# Fitting a minibinder to a DUF370 protein

The surface our binder covers is a patch of strands flanked by helices, mixing greasy side chains with charged ones. It belongs to a DUF370 domain-containing protein from Eubacteriales.

Target sequence: MYLHLGQDVIVHTDSILGIYDMDTATWSKHTRAFMSAMERSGNVVPLFEDLPKSCILCEEGGVPTLYLSQLSTATLLKRSGQTIPE

Our starting minibinder, 93 residues long: GVTINIAIKPRGDQAEAQRRAEAKAAGLPPGIRVRLEPDNGNDISVTITADGDGDDAAATLLENADRIADVLALINPDFARLDRRVQRELRRQ

Modelled complex:
Amino acid sequence: MYLHLGQDVIVHTDSILGIYDMDTATWSKHTRAFMSAMERSGNVVPLFEDLPKSCILCEEGGVPTLYLSQLSTATLLKRSGQTIPE
Amino acid sequence: GVTINIAIKPRGDQAEAQRRAEAKAAGLPPGIRVRLEPDNGNDISVTITADGDGDDAAATLLENADRIADVLALINPDFARLDRRVQRELRRQ
């Protein structure tokens, strides 16, 4: 199953480990430091240039990737929970 | 206080992962709470709260980052491993 993260980027839902909610006051204070730390650890894929609403942590083949999306965590969870009609 | 919200994809059964993580979280020191709720689909919504003013709460979270990671590892060990790496890098700054 695949999830669209915005900007025509699609990931397999099995590769998603978790989604950080960047709208909390705590994450807003530390967003730049967090993104800098992730750049040292591996790959950061900004899907747009402004402040993200969510950060999606994925791992495929042992390689972590953090996607910075303007879609909210709520929007992404709603998309991931949607099922094709049964 | 300071609050962190994360949606984590569990490995294995969601209800069992939540039960094990809740049991481990009960061992956290006073002033740190971890709340877990099922979310849309099969994810677990994790809310981590530290009491105190912002600087004291942030210090408490960092001091207990390994304990928190152990709770998260019961949900998804790959997520907890990567999150622990990011937390170490933040401490260096």
């Amino acid at each position: 199953m695949y999830l669209h993260l915005g900007q025509d980027v699609i990931v397999h839902t099995d590769s998603i480990l978790g989604i950080y909610d960047m709208d909390t006051a705590t994450w807003s204070k530390h967003t730049r430091a967090f993104m800098s730390a992730m750049e040292r650890s591996g790959n950061v894929v900004p899907l747009f240039e402004d402040l993200p609403k969510s950060c999606i942590l994925c791992e495929e083949g042992g390689v972590p990737t953090l996607y910075l999306s303007q879609l909210s965590t709520a929007t992404l969870l709603k998309r991931s929970g949607q099922t094709i009609p049964e | 206080g300071v609050t962190i919200n994360i949606a984590i994809k569990p490995r294995g059964d969601q209800a069992e992962a939540q039960r094990r993580a809740e049991a481990k979280a009960a061992g956290l020191p006073p002033g740190i709470r971890v709340r877990l709720e099922p979310d849309n689909g099969n994810d677990i919504s994790v809310t981590i709260t530290a009491d105190g003013d912002g600087d004291d709460a942030a210090a408490t979270l960092l001091e207990n980052a390994d304990r928190i990671a152990d709770v998260l590892a019961l949900i998804n060990p790959d997520f907890a491993r990567l999150d622990r790496r990011v937390q170490r890098e933040l401490r260096r700054q």

Every structure and outcome here is computed rather than measured, so treat the effects as likely but unverified. Each variant is built on the best design so far and compared with it, and swap positions always refer to the binder.

## The binder's third helix and its opening stretch

Can you tell me whether I to L at position 6, with L to I at position 90, improves predicted affinity? No, predicted affinity drops. These swaps reshape greasy side chains in the first strand and third helix. Neither the start nor this variant can be placed reliably on the target, so contacts offer no explanation.

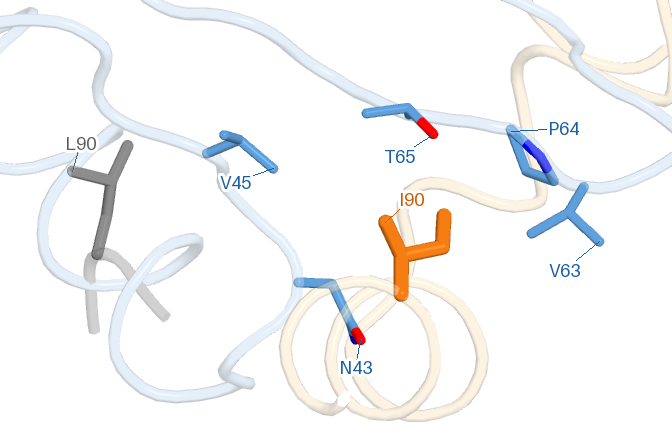
L to I at position 90 near target V45, V63 and P64, with the old binder laid onto the new pose (old side chain gray, new orange, target residues blue). Here and below, any dashes link polar atoms that lie close in one sampled model; a bond that most other predictions lack is treated as absent in the text.

Would you rate R to F at position 85, with Q to M at position 93, as positive, negative or null for predicted affinity? Negative, most likely. Two polar residues near the binder's end turn hydrophobic, but with the pose still uncertain we cannot say why that hurts.

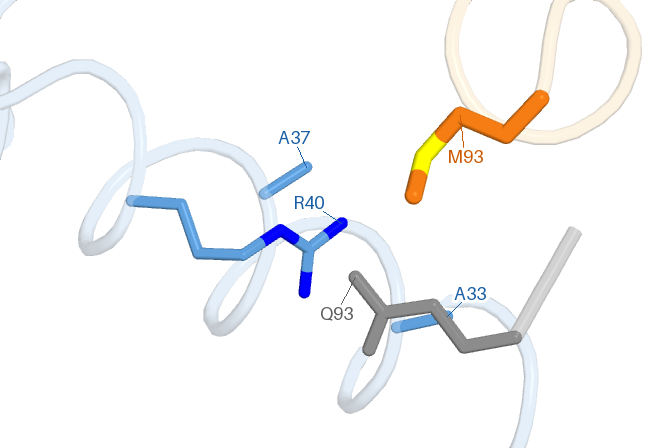
Q to M at position 93 near target A33, A37 and R40, with the old binder laid onto the new pose.

Up, down or flat: where does L to I at position 82 send modelled binding? Down. The branch in this third-helix side chain moves closer to the backbone, and again there is no dependable pose to interpret. We keep the start.

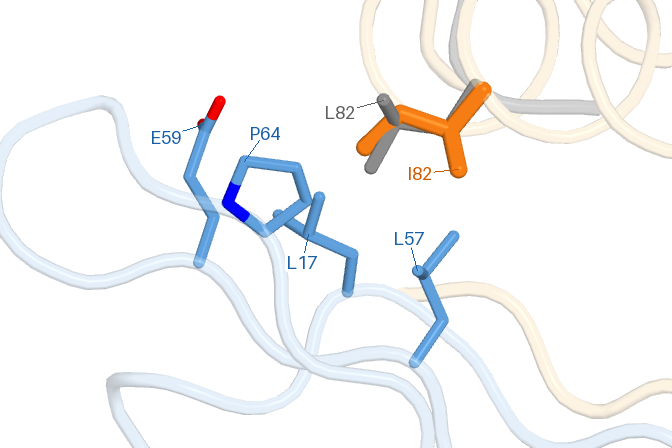
L to I at position 82, with target L17, L57, E59 and P64.

Would R to N at position 11, with L to F at position 82, be expected to mature affinity? Yes, predicted affinity rises greatly, and both swaps carry forward. The binder now takes a well-defined pose, with its F82 against target Y20, S41, L57 and P64. Its N11, in a loop, makes no lasting contact. A broad ring plausibly fills this largely hydrophobic pocket better than leucine or isoleucine, though this variant cannot separate the two swaps.

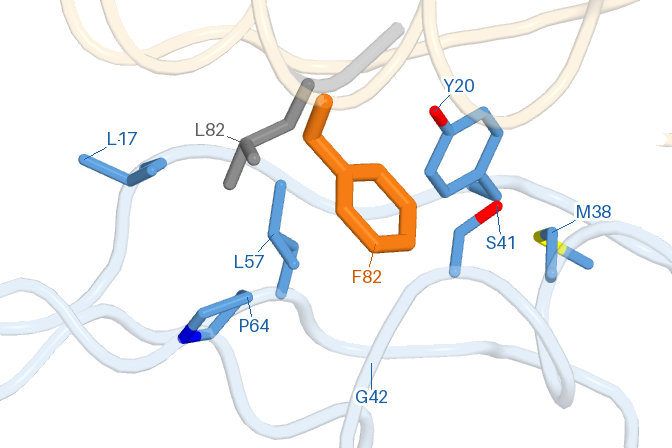
L to F at position 82, with target Y20, S41, L57 and P64.

## Around target L17, K29 and H30

Could N to Y at position 76 cost the binder some of its predicted grip? Yes, the modelled grip loosens sharply. The binder's loop residue N76 only grazes target L17, yet with tyrosine the pose becomes uncertain. So light a contact explains little; perhaps the loop needs asparagine to hold its shape.

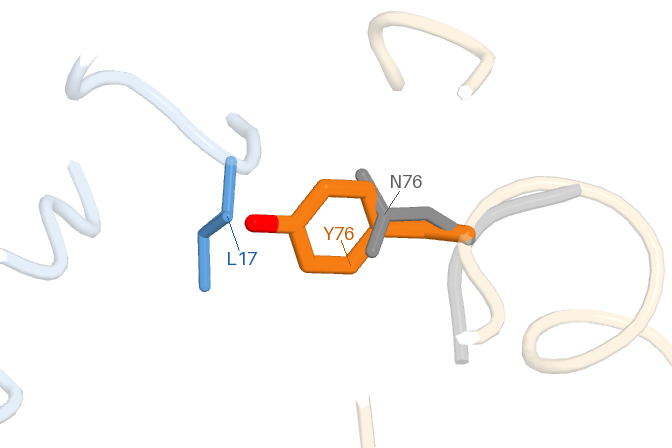
N to Y at position 76, overlaid on the earlier pose beside target L17.

Is the variant with K to G at position 9 predicted to bind less well than the best design so far? Yes, far less well. Binder K9 forms a backbone-to-backbone hydrogen bond with target L17. Glycine could make that bond too, but the variant has no reliable placement, possibly because the loop becomes too flexible.

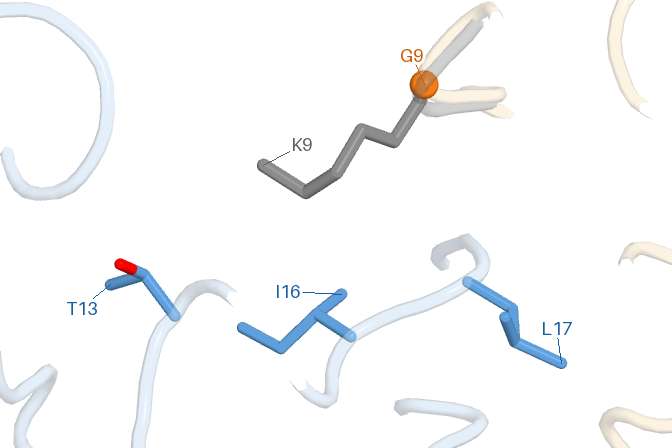
K to G at position 9, overlaid on the earlier pose beside target T13, I16 and L17.

Does D to Y at position 55 improve computed affinity? No, it drops steeply. From the binder's second helix, D55 forms a salt bridge with target K29 and a hydrogen bond to target H30. Tyrosine is bulky and uncharged, which probably suits this basic patch poorly, and the defined pose is lost.

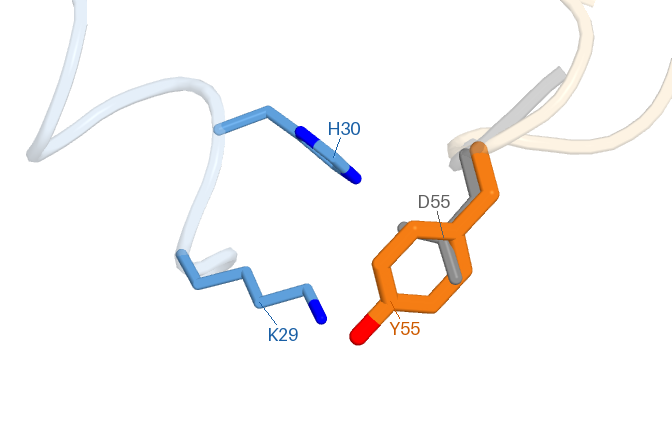
D to Y at position 55, overlaid on the earlier pose beside target K29 and H30.

## Target Y20 and the neighbouring helix

How would you rate R to Y at position 85, with V to L at position 86, for predicted affinity? Strongly negative, most likely. Binder R85 rests against target S41 and hydrogen-bonds to it. Binder V86 nestles among target F34, A37 and M38, with a backbone hydrogen bond to S41. The variant has no trustworthy pose, and either disturbed polar contacts or crowding could be responsible.

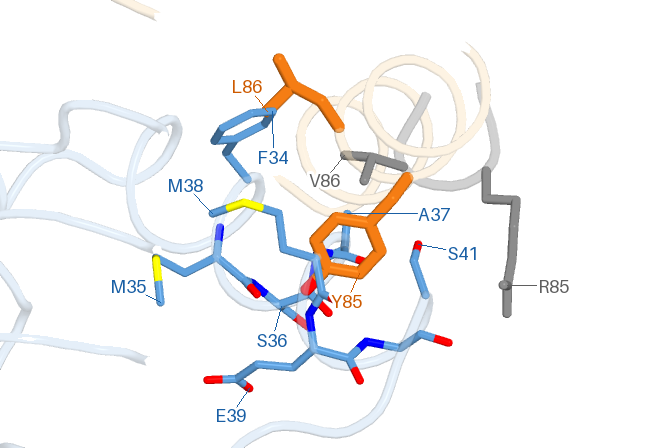
R to Y at position 85 and V to L at position 86, overlaid on the earlier pose beside target F34, A37, M38 and S41.

Does F to S at position 82 move predicted binding up, move it down or leave it flat? Far down. Small, polar serine cannot cover target Y20, S41, L57 and P64 as the ring does, and the placement becomes doubtful. Binder N11 is still present, so we can infer that the ring itself matters.

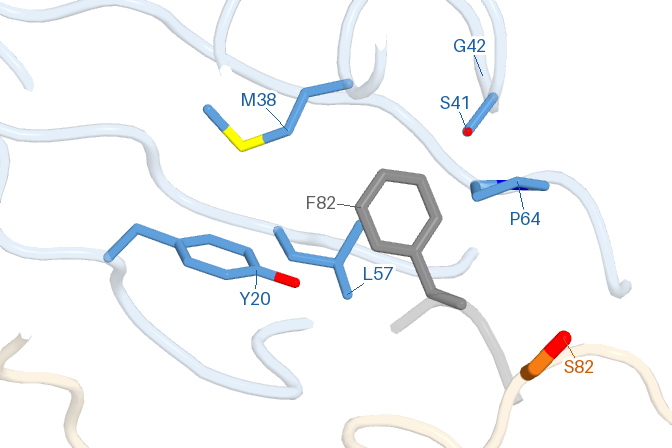
F to S at position 82, overlaid on the earlier pose beside target Y20, S41, L57 and P64.

Would I to F at position 6 count as affinity-maturing in the model? No, it badly erodes predicted affinity. Both side chains lean on target Y20, but elsewhere binder R85 loses its packing against target S41 and its hydrogen bond to that residue's backbone. Extra bulk on the first strand may nudge the third helix out of place.

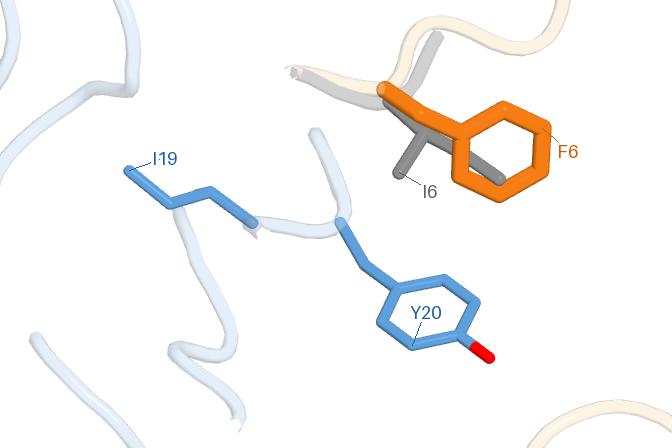
I to F at position 6, with target I19 and Y20.

Could D to N at position 43, with F to W at position 79, weaken the modelled grip? Yes, it loosens greatly. Binder D43 just brushes target L77, whereas binder F79 lies across target L17, G18, Y20 and L57. With both swaps, no clear pose emerges. Tryptophan may be too large for that site, but we cannot assign the loss to either swap alone.

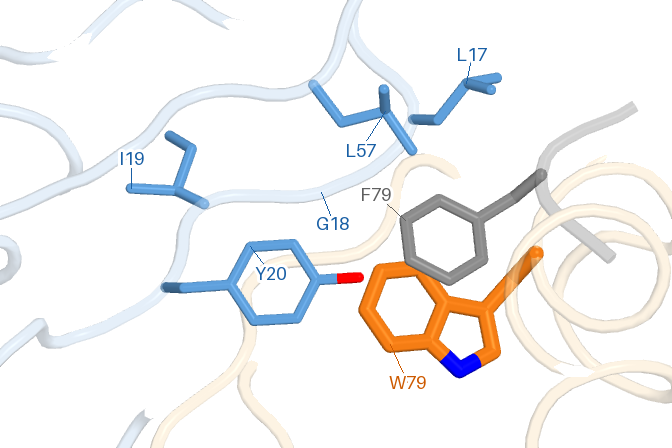
F to W at position 79, with target L17, G18, Y20 and L57.

With E to R at position 89, should we expect weaker binding than from the best design so far? Yes, the prediction is much weaker. Binder E89 sits against target A37 and R40. Arginine would bring a positive charge up to R40, and repulsion may be why the pose becomes unreliable.

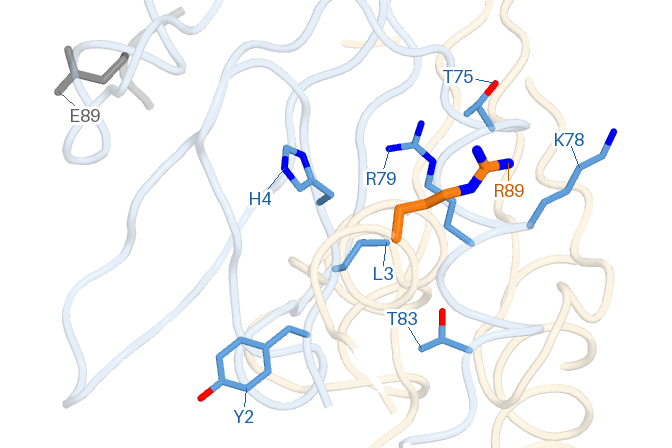
E to R at position 89, overlaid on the earlier pose, with target Y2, L3, H4, K78 and R79 drawn.

## Along the target helix from H30 to M38

Can you tell me whether G to D at position 54 improves predicted affinity? Yes, it improves, and this variant becomes the best design so far. Glycine and aspartate both make a backbone hydrogen bond to target H30, so the contacts don't explain the gain. Aspartate may steady the binder's second helix or complement the positive charge nearby.

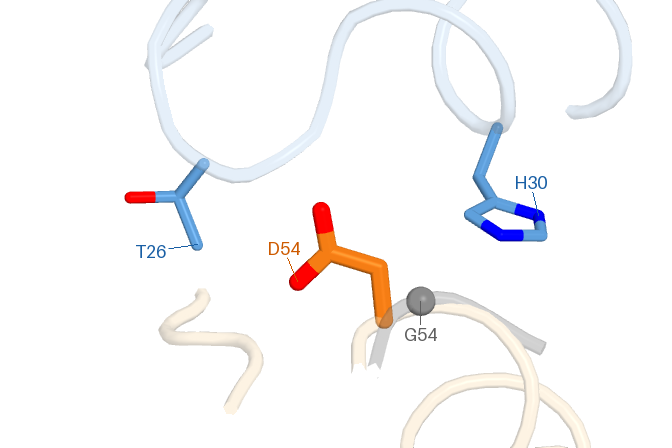
G to D at position 54, with target T26 and H30.

Is K to M at position 9, with V to H at position 86, positive, negative or null for computed affinity? Very negative, most likely. Beforehand, binder K9 hydrogen-bonds to the backbones of target T13 and L17, and binder V86 fits against target F34, A37 and M38. Afterwards, the pose is uncertain. Methionine lacks lysine's amino group and histidine is larger and more polar than valine, so either could contribute.

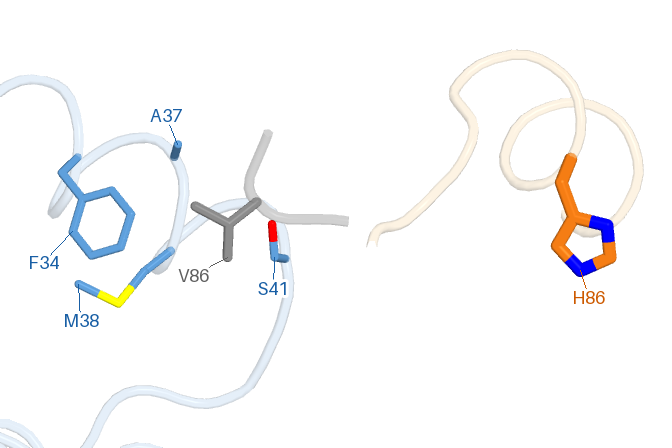
V to H at position 86, overlaid on the earlier pose beside target F34, A37, M38 and S41.

Up, down or flat: what does V to K at position 86 do to modelled binding? Down, a long way. A long, charged side chain replaces the valine facing target F34, A37 and M38, and the binder no longer settles into a clear pose. This lone swap suggests that the greasy patch suits a compact, nonpolar partner.

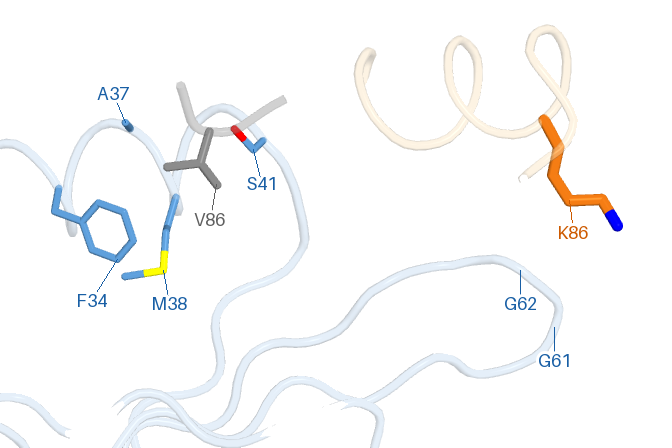
V to K at position 86, overlaid on the earlier pose beside target F34, A37, M38 and S41.

## Either side of the target strand from L17 to Y20

Would you expect D to F at position 83 to mature affinity? No, it erodes predicted affinity. Either residue only skims target Y20. Binder K9 gains a salt bridge with target D14, but binder I4 loses touch with target W27, binder F82 with target P64, and binder D54 gives up its backbone hydrogen bond to target H30. The new ring seems to shift the interface without finding a pocket of its own.

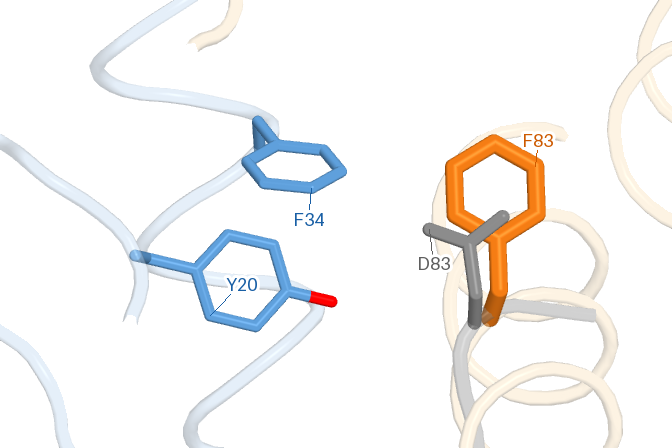
D to F at position 83, with target Y20 and F34.

Could D to F at position 43 cost the binder some of its predicted grip? No, the modelled grip tightens greatly, and we keep the swap. Where aspartate on the third strand hardly reaches target L77, phenylalanine presses against target I16, I19 and L77. Binder D39 also comes to rest on L77, while binder I4 loses its contact with target W27. Covering a hydrophobic patch with a ring in place of a charge probably accounts for the gain.

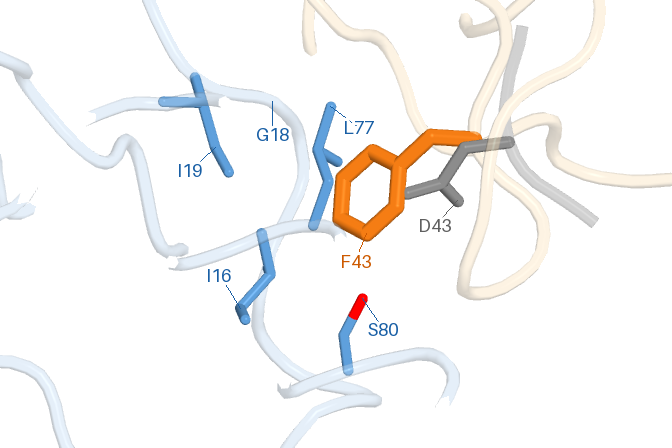
D to F at position 43, with target I16, I19 and L77.

Is the variant with F to E at position 79 predicted to bind less well than the best design so far? Yes, much less well. The ring that covers target L17, G18, Y20 and L57 gives way to a carboxylate, and the pose is no longer dependable. Burying a charge on that nonpolar surface is presumably costly.

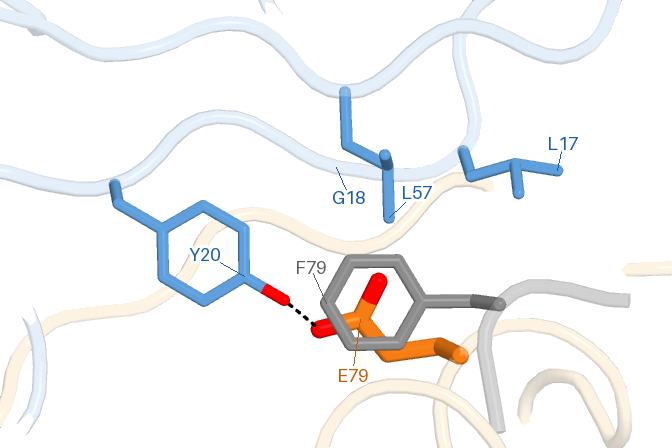
F to E at position 79, with target L17, G18, Y20 and L57.

## The interface as a whole

The best design overall carries R to N at position 11, D to F at position 43, G to D at position 54 and L to F at position 82. It has a confidently modelled interface and is predicted to bind far better than the start.

Its sequence: GVTINIAIKPNGDQAEAQRRAEAKAAGLPPGIRVRLEPDNGNFISVTITADGDDDDAAATLLENADRIADVLALINPDFARFDRRVQRELRRQ

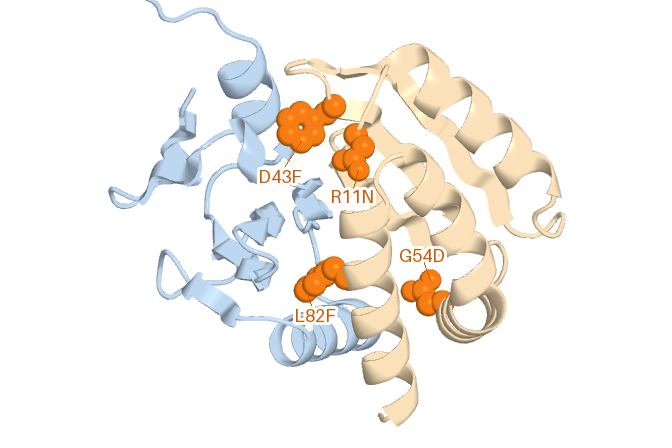
The final complex, with the target pale blue, the binder pale orange and side chains that differ from the start as orange spheres.

So what does this target want? The predictions favor phenylalanine at three hydrophobic sites: binder position 43 against target I16, I19 and L77; position 79 over target L17, G18, Y20 and L57; and position 82 among target Y20, S41, L57 and P64. At position 86 they favor a compact valine against target F34, A37 and M38.

Around that core, they favor matched polar groups. Binder N5, A7 and K9 pair backbone to backbone with target D21, I19 and L17, respectively. Binder D55, R81 and E89 form salt bridges with target K29, E59 and R40, although no variant tests R81. Binder R85 hydrogen-bonds to target S41, and aspartate is preferred to glycine at position 54.

The predictions disfavor charge at binder positions 79 and 86, a small polar residue at 82, glycine at 9, and trading the acids at 55 and 89 for tyrosine and arginine. They also disfavor the rings tried at 6, 76 and 83, so reserve aromatic side chains for places where the target offers both a hydrophobic surface and room to fit them.